The target is a DUF971 domain-containing protein from Nannocystis, possibly just one domain of it. The site combines an exposed strand, a hydrophobic patch and neighbouring loops bearing charged residues.

Target sequence: MTVPVDLAHHVRDNALEIAWADGLRVRLPVPLLRGWCPCATCQGHAPGLRFHDHGDAITLGHAEEVGAYALGLRFSDGHDSGIFSWSFLRALAEGREPQRV

Starting antibody Fv: VH: QVQLVQSGAEVKKPGSSVKVSCKTSGGIFRYSAINWVRQAPGQGPEWMGRVILIDDKTNYAQKFQGRITITADKSTSTAYMELSSLTSEDTAIYYCARDYYVGRYYWFDYWGQGTLVTVSS VL: QSVLTQPPSASGTPGQRVTISCSGSSSNIGRGGVNWYQHLPGTAPKLLMSSYVPGASGVPARFSGSKSGTSASLAISGLRSEDEADYYCASWDLSLNVWVFGGGTKLTVL

Predicted structure:
Amino acid sequence: MTVPVDLAHHVRDNALEIAWADGLRVRLPVPLLRGWCPCATCQGHAPGLRFHDHGDAITLGHAEEVGAYALGLRFSDGHDSGIFSWSFLRALAEGREPQRV
Amino acid sequence: QVQLVQSGAEVKKPGSSVKVSCKTSGGIFRYSAINWVRQAPGQGPEWMGRVILIDDKTNYAQKFQGRITITADKSTSTAYMELSSLTSEDTAIYYCARDYYVGRYYWFDYWGQGTLVTVSS
Amino acid sequence: QSVLTQPPSASGTPGQRVTISCSGSSSNIGRGGVNWYQHLPGTAPKLLMSSYVPGASGVPARFSGSKSGTSASLAISGLRSEDEADYYCASWDLSLNVWVFGGGTKLTVL
Repeated sequence: MTVPVDLAHHVRDNALEIAWADGLRVRLPVPLLRGWCPCATCQGHAPGLRFHDHGDAITLGHAEEVGAYALGLRFSDGHDSGIFSWSFLRALAEGREPQRV
Repeated sequence: QVQLVQSGAEVKKPGSSVKVSCKTSGGIFRYSAINWVRQAPGQGPEWMGRVILIDDKTNYAQKFQGRITITADKSTSTAYMELSSLTSEDTAIYYCARDYYVGRYYWFDYWGQGTLVTVSS
Repeated sequence: QSVLTQPPSASGTPGQRVTISCSGSSSNIGRGGVNWYQHLPGTAPKLLMSSYVPGASGVPARFSGSKSGTSASLAISGLRSEDEADYYCASWDLSLNVWVFGGGTKLTVL
């Protein structure tokens, strides 16, 4: 899907806000992002992604762009292997089945 | 694009049952719930119940408990709502609507076009 | 009687700003946030915004929402004739474990 036009970390609300050119603007809770982490450690090798609840206390420690296609996130539990492509984040924002990178 | 497409209008006699279908185009996402909401003439929307797709757990509004059954067939991406023991007070437009339902997070975003059910003697 | 309270009607002229209120409780709007829907006769209701979706796809920026305590407000600036519709608020009620709705507000333009 398209690259976002805006990205903001709302520390008080513990959420990542993402906006796209078509007008969609979504606030994704950080624990939601952690639960959907697409890395092999979190998802294994089974088909289809699963949500894994790590509790409400998970916060975002660091975010950086990875190439032109994704966002790398480091969470407060030390987990930092998650690479969230823009299309993955768009699927989460729309409540569609996310695809592994 | 997610779209919910409902079965056509129905005319029913008092005492009978109606079963309305709701098909999700583009497949059904298992981390969703399918809700049923009705709106009778001159009244606001009334939530009837839901089915949570990952575990098939249902919740029904107390008003409809005992008369309503909500199910889902994941192989056809279709949810169903059956309402029994119909009276004229059940005449309404019936909507299905999807919410995103994962862990403790949900929001109510896509609606079907509505199904008019008329109950007349 | 609706669990959430909305005014039954609202009106404005083109170009004006109109607000529609929605009053709830600590068990719904206060904790669960608010969803706003636009409903044009003969069509499916359309999400305008929610707590997790400050702006739905295809919804003009002149639609905005706010929440304070157990009340919420939908604002429409630069009012246009195509904004004439029914507007509903909704919230998940944590005590009742159900979705609750307002009775709706019929917006008339002109």

All structures and outcomes here come from computational predictions of the interface, not from measurement. Binder residues carry H: (heavy) or L: (light) and are numbered sequentially along each chain; unprefixed residues are the target's. Each round alters the parent sequence, the best design so far.

Problem: Does H:Y31→I + H:R104→K + L:Y52→I reduce the binder's hold on the target?

Solution: Yes, the predicted hold is greatly reduced, and the parent sequence stays. In the parent, H:Y31 lies against W36 and F51, H:R104 forms salt bridges with D53 and D56, and L:Y52 covers P29. The variant cannot be placed reliably. Lost aromatic packing may matter, but no substitution is isolated.

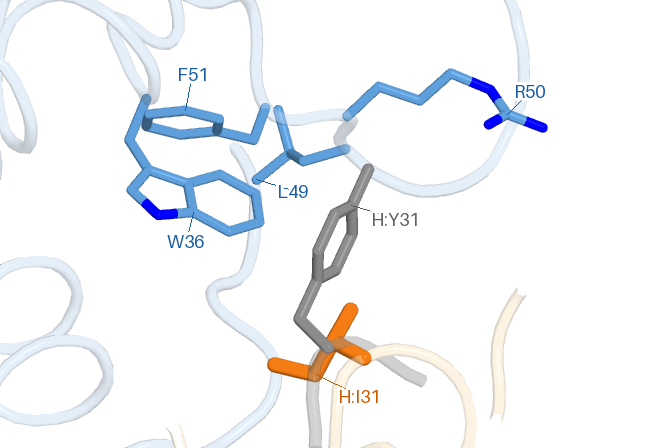
H:Y31→I, overlaid on the parent's pose near W36 and F51, with the old side chain gray, the new one orange and target residues blue. These views use one predicted model apiece and draw its polar contacts as dashes; the text follows the consensus of the predictions, so the two can differ.

Problem: For H:F29→Y, indicate the direction of any change in binding.

Solution: Downward: predicted binding deteriorates sharply, and the variant is dropped. The phenylalanine rests against W36 and the G95–P98 loop. Tyrosine adds only a hydroxyl, yet no dependable pose emerges, so the contacts cannot explain the loss.

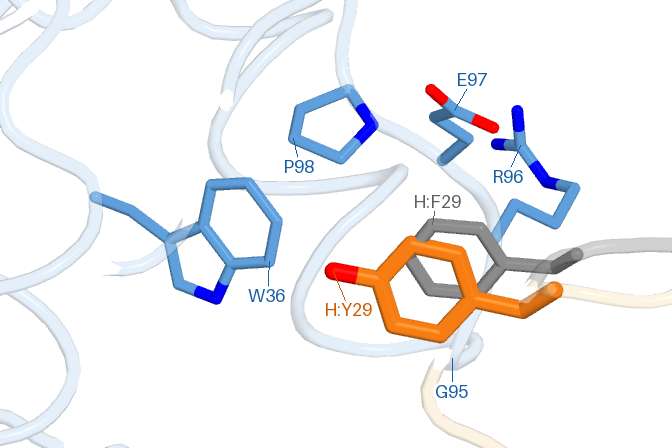
H:F29→Y beside W36 and G95–P98.

Problem: Say whether L:P54→V hurts or helps binding.

Solution: It helps in the prediction and enters the parent sequence. Proline touches R25, V26 and R27. Valine keeps the packing against both arginines and adds a backbone hydrogen bond with R25. Unlike proline, it has an amide hydrogen to donate, which probably improves pairing with this strand.

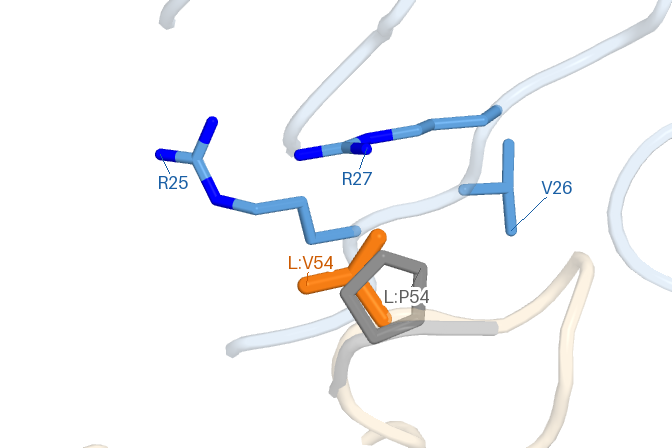
L:P54→V alongside R25, V26 and R27.

Problem: Does H:Y100→E + H:V102→M + L:G55→Y loosen the binder's grip?

Solution: Yes, the modelled grip is far weaker, and the parent stands. Beforehand, H:Y100 contacts L32 and G95 and hydrogen-bonds to W36, H:V102 meets F51, and L:G55 pairs with the R25 backbone. The new arrangement is uncertain. A carboxylate beside the hydrophobic patch could be costly, as could the added bulk elsewhere.

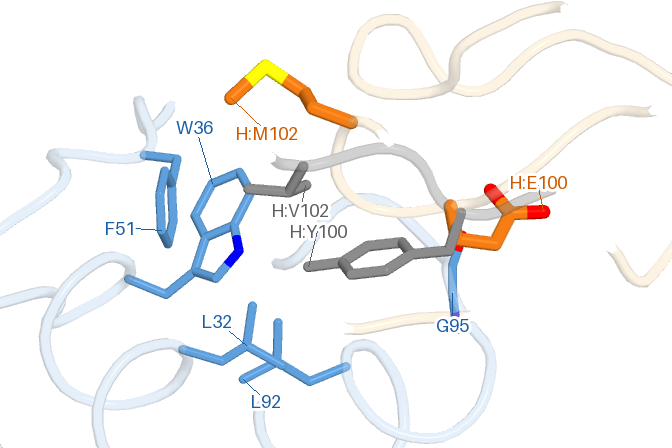
H:Y100→E and H:V102→M near L32, W36 and F51.

Problem: Which way does binding move with H:R98→P + H:Y100→N + L:Y52→D?

Solution: Steeply downward in the computation, so none is kept. H:R98 normally hydrogen-bonds to the backbone of E94 and G95, which a proline side chain cannot do. The tyrosine rings meeting L32 and P29 also disappear. With no trustworthy pose, these possible causes remain unresolved.

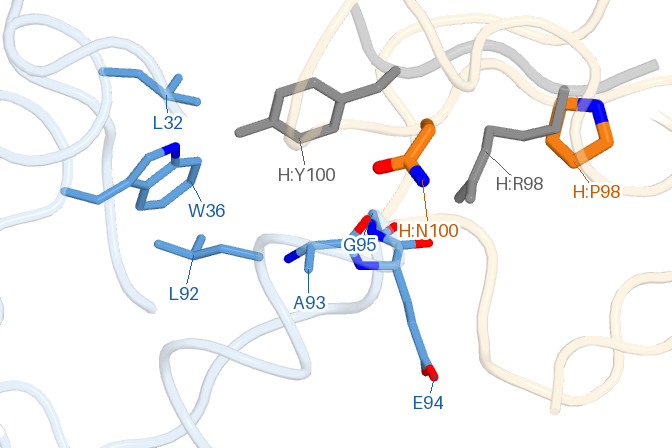
H:R98→P and H:Y100→N, overlaid on the parent's pose near W36, E94 and G95.

Problem: Does L:S57→W hurt or help?

Solution: It hurts predicted binding and is set aside. Tryptophan, like serine, hydrogen-bonds to D22, and it adds packing against L24 and E94. However, L:G58 loses its backbone bond with D22, and H:R98 its bond to E94, suggesting that the large ring displaces nearby residues.

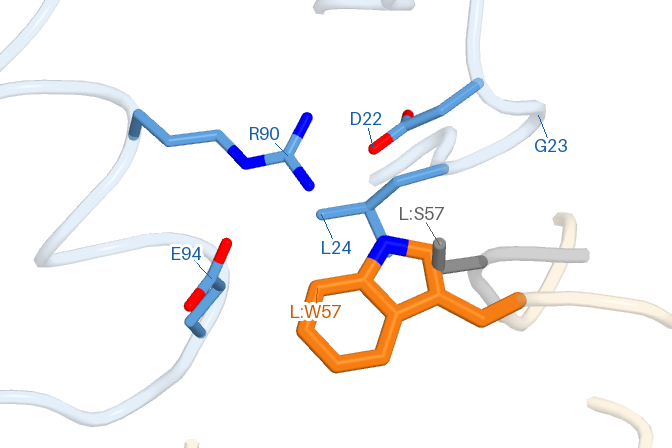
L:S57→W among D22, L24 and E94.

Problem: May I ask whether H:V102→I + H:R104→G + L:Y52→H reduces the hold?

Solution: Yes, the computed hold falls greatly, leaving the parent unchanged. The original side chains meet F51, D56 and P29, respectively; the variant's placement is unclear. Glycine cannot make the D56 salt bridge, though either accompanying substitution may also contribute.

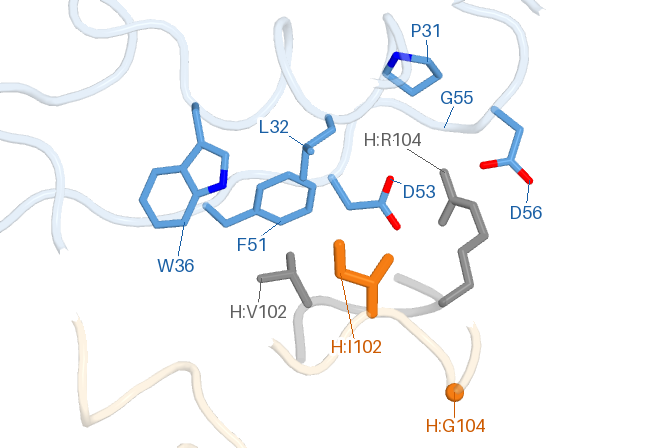
H:V102→I and H:R104→G, overlaid on the parent's pose near F51, D53 and D56.

Problem: For L:V54→S, give the direction of any change.

Solution: Downward: modelled binding deteriorates greatly, and valine stays. Serine could offer the same backbone bond to R25, but yields no reliable pose. Valine's packing against R25 and R27, and its preference for strand geometry, therefore probably matter too.

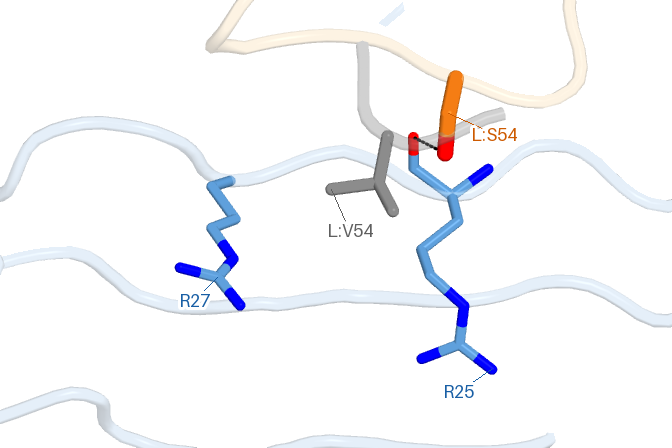
L:V54→S beside R25 and R27.

Problem: Say whether H:F29→R + H:Y100→F hurts or helps.

Solution: Neither: predicted binding is about the same, and the parent is retained. H:R29 gives up the ring's packing and only grazes E97. H:F100 loses the W36 hydrogen bond and L32 contact but lies against W36 and G95–E97, much of the vacated surface. H:V102, H:Y105 and H:W107 gain packing, while H:R98 loses its E94 bond. Gains and losses plausibly cancel.

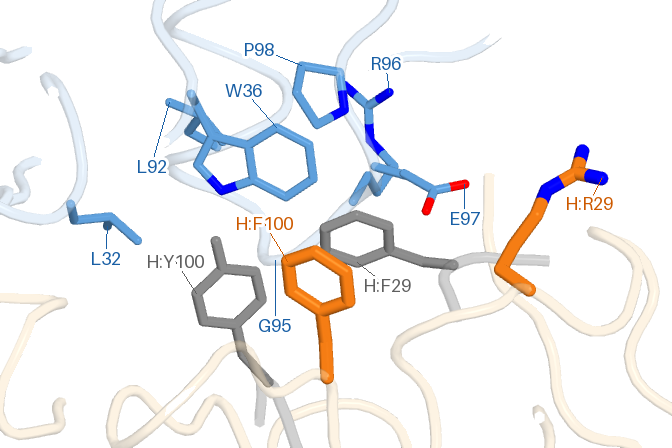
H:F29→R and H:Y100→F near W36 and G95–P98.

Problem: Does H:F29→Y + L:G55→N + L:S57→A weaken the hold?

Solution: No, the predicted hold becomes firmer, and all three join the parent sequence. L:N55 keeps the R25 backbone pairing and adds a hydrogen bond to the G23 backbone. L:A57 trades serine's D22 bond for nonpolar contact with L24. H:Y29 loses steady contact in this model. Since that substitution fares badly alone, the light-chain pair probably supplies the gain.

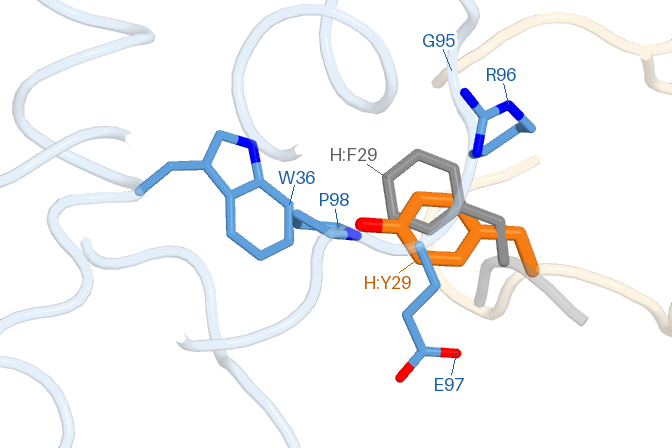
H:F29→Y with W36, G95, R96 and E97.

Problem: In which direction does H:R30→K + L:Y52→D shift binding?

Solution: Far downward, by prediction, and both are discarded. In the parent, H:R30 bonds to the L49 backbone despite sitting near positively charged R50, while L:Y52 pairs with the R27 backbone and covers P29. No convincing pose results. Aspartate may be a poor partner for P29, but the lysine's share is unknown.

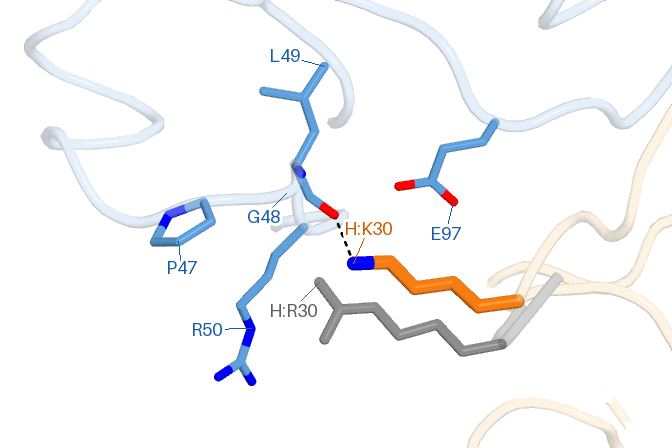
H:R30→K near L49, R50 and E97.

Problem: Is L:V53→K a help or a hindrance?

Solution: A large hindrance to modelled binding, so valine remains. Valine only brushes L24, R25 and V26, whereas lysine settles against L24. That contact does not explain the loss; placing a positive charge near nonpolar side chains and R25 might.

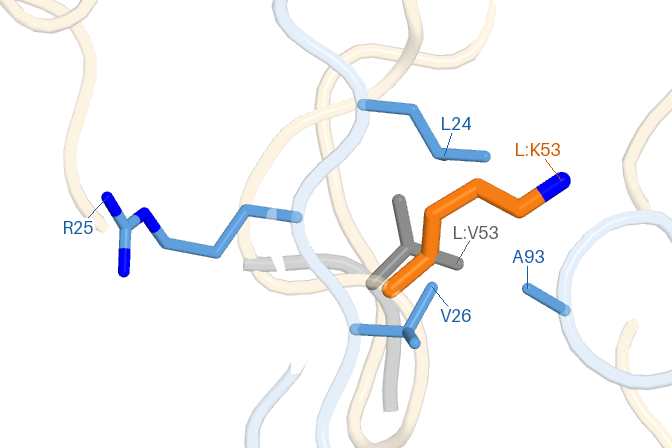
L:V53→K beside L24, R25 and V26.

Problem: Does H:V102→D + L:N55→A reduce how well the binder holds on?

Solution: Yes, the expected hold is much poorer, and the parent stands. H:V102 sits against L32 and F51, an unwelcoming setting for a charge, and alanine lacks the side-chain amide with which L:N55 reaches G23. Either could account for the result, as the variant's pose is unresolved.

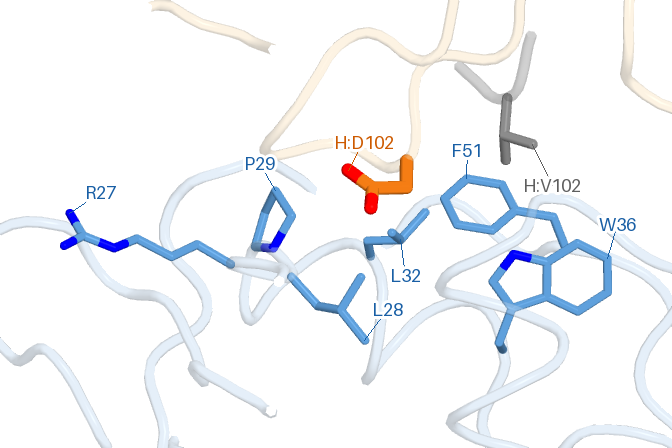
H:V102→D, overlaid on the parent's pose near L32, W36 and F51.

Problem: For H:R104→K + L:W92→L, indicate the direction of any change.

Solution: Upward: predicted binding improves, and both are carried forward. Lysine preserves the D56 salt bridge without arginine's packing there. Neither L:W92 nor L:L92 touches the target consistently. The contacts leave the gain unexplained, and neither substitution can take sole credit.

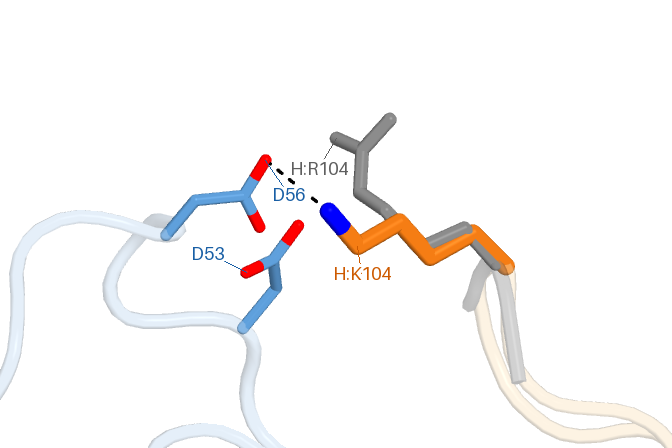
H:R104→K near D53 and D56.

Problem: Say whether H:D99→E hurts or helps.

Solution: Neither: computed binding is about level, and the parent is kept. Neither acidic side chain has lasting contact with the target. H:R98 gains packing against G95, and H:V102 against W36, without evident benefit.

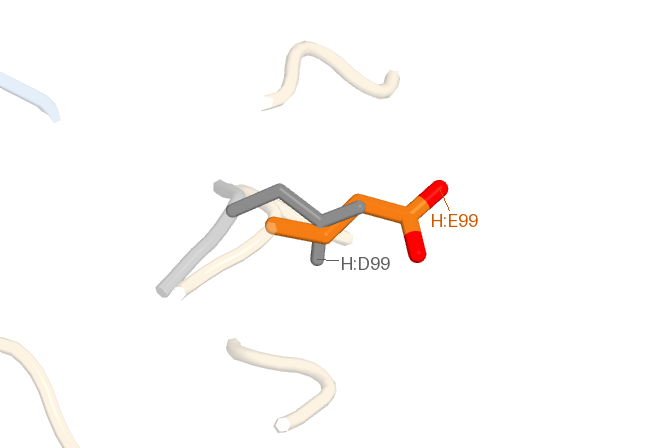
H:D99→E, with no target residue close enough to draw.

The best design comes from round 14 and is predicted to bind far better than the start. It carries H:F29→Y + H:R104→K + L:P54→V + L:G55→N + L:S57→A + L:W92→L.

Final sequence: VH: QVQLVQSGAEVKKPGSSVKVSCKTSGGIYRYSAINWVRQAPGQGPEWMGRVILIDDKTNYAQKFQGRITITADKSTSTAYMELSSLTSEDTAIYYCARDYYVGKYYWFDYWGQGTLVTVSS VL: QSVLTQPPSASGTPGQRVTISCSGSSSNIGRGGVNWYQHLPGTAPKLLMSSYVVNAAGVPARFSGSKSGTSASLAISGLRSEDEADYYCASLDLSLNVWVFGGGTKLTVL

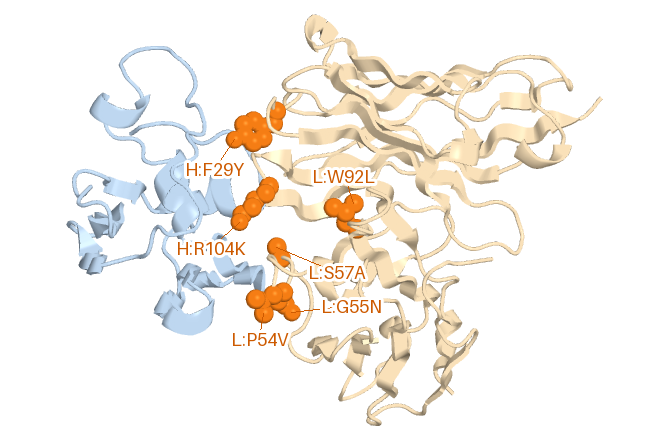
The final complex, with the target pale blue, the binder pale orange and side chains differing from the start as orange spheres.

The predictions favor a light-chain CDR2 that pairs with the target backbone at D22, R25 and R27. Valine at L:54 has the clearest support. Asparagine at L:55, reaching G23, and a small alanine at L:57, against L24, are favored together.

They also favor aromatic or nonpolar cover for P29, L32, W36 and F51, supplied by L:Y52, H:Y31, H:V102 and H:Y105, with an aromatic ring at H:100. Around this patch, H:R30 and H:R98 bond to the target backbone, and a positive charge at H:104 meets D56. These preferences are less certain, resting on contacts and combined substitutions. H:Y29 lies against G95–E97 in the final model, but its effect appears to depend on context.

The predictions disfavor lysine at L:53, serine at L:54 and tryptophan at L:57. More tentatively, they argue against acids facing the hydrophobic patch and against replacing L:Y52.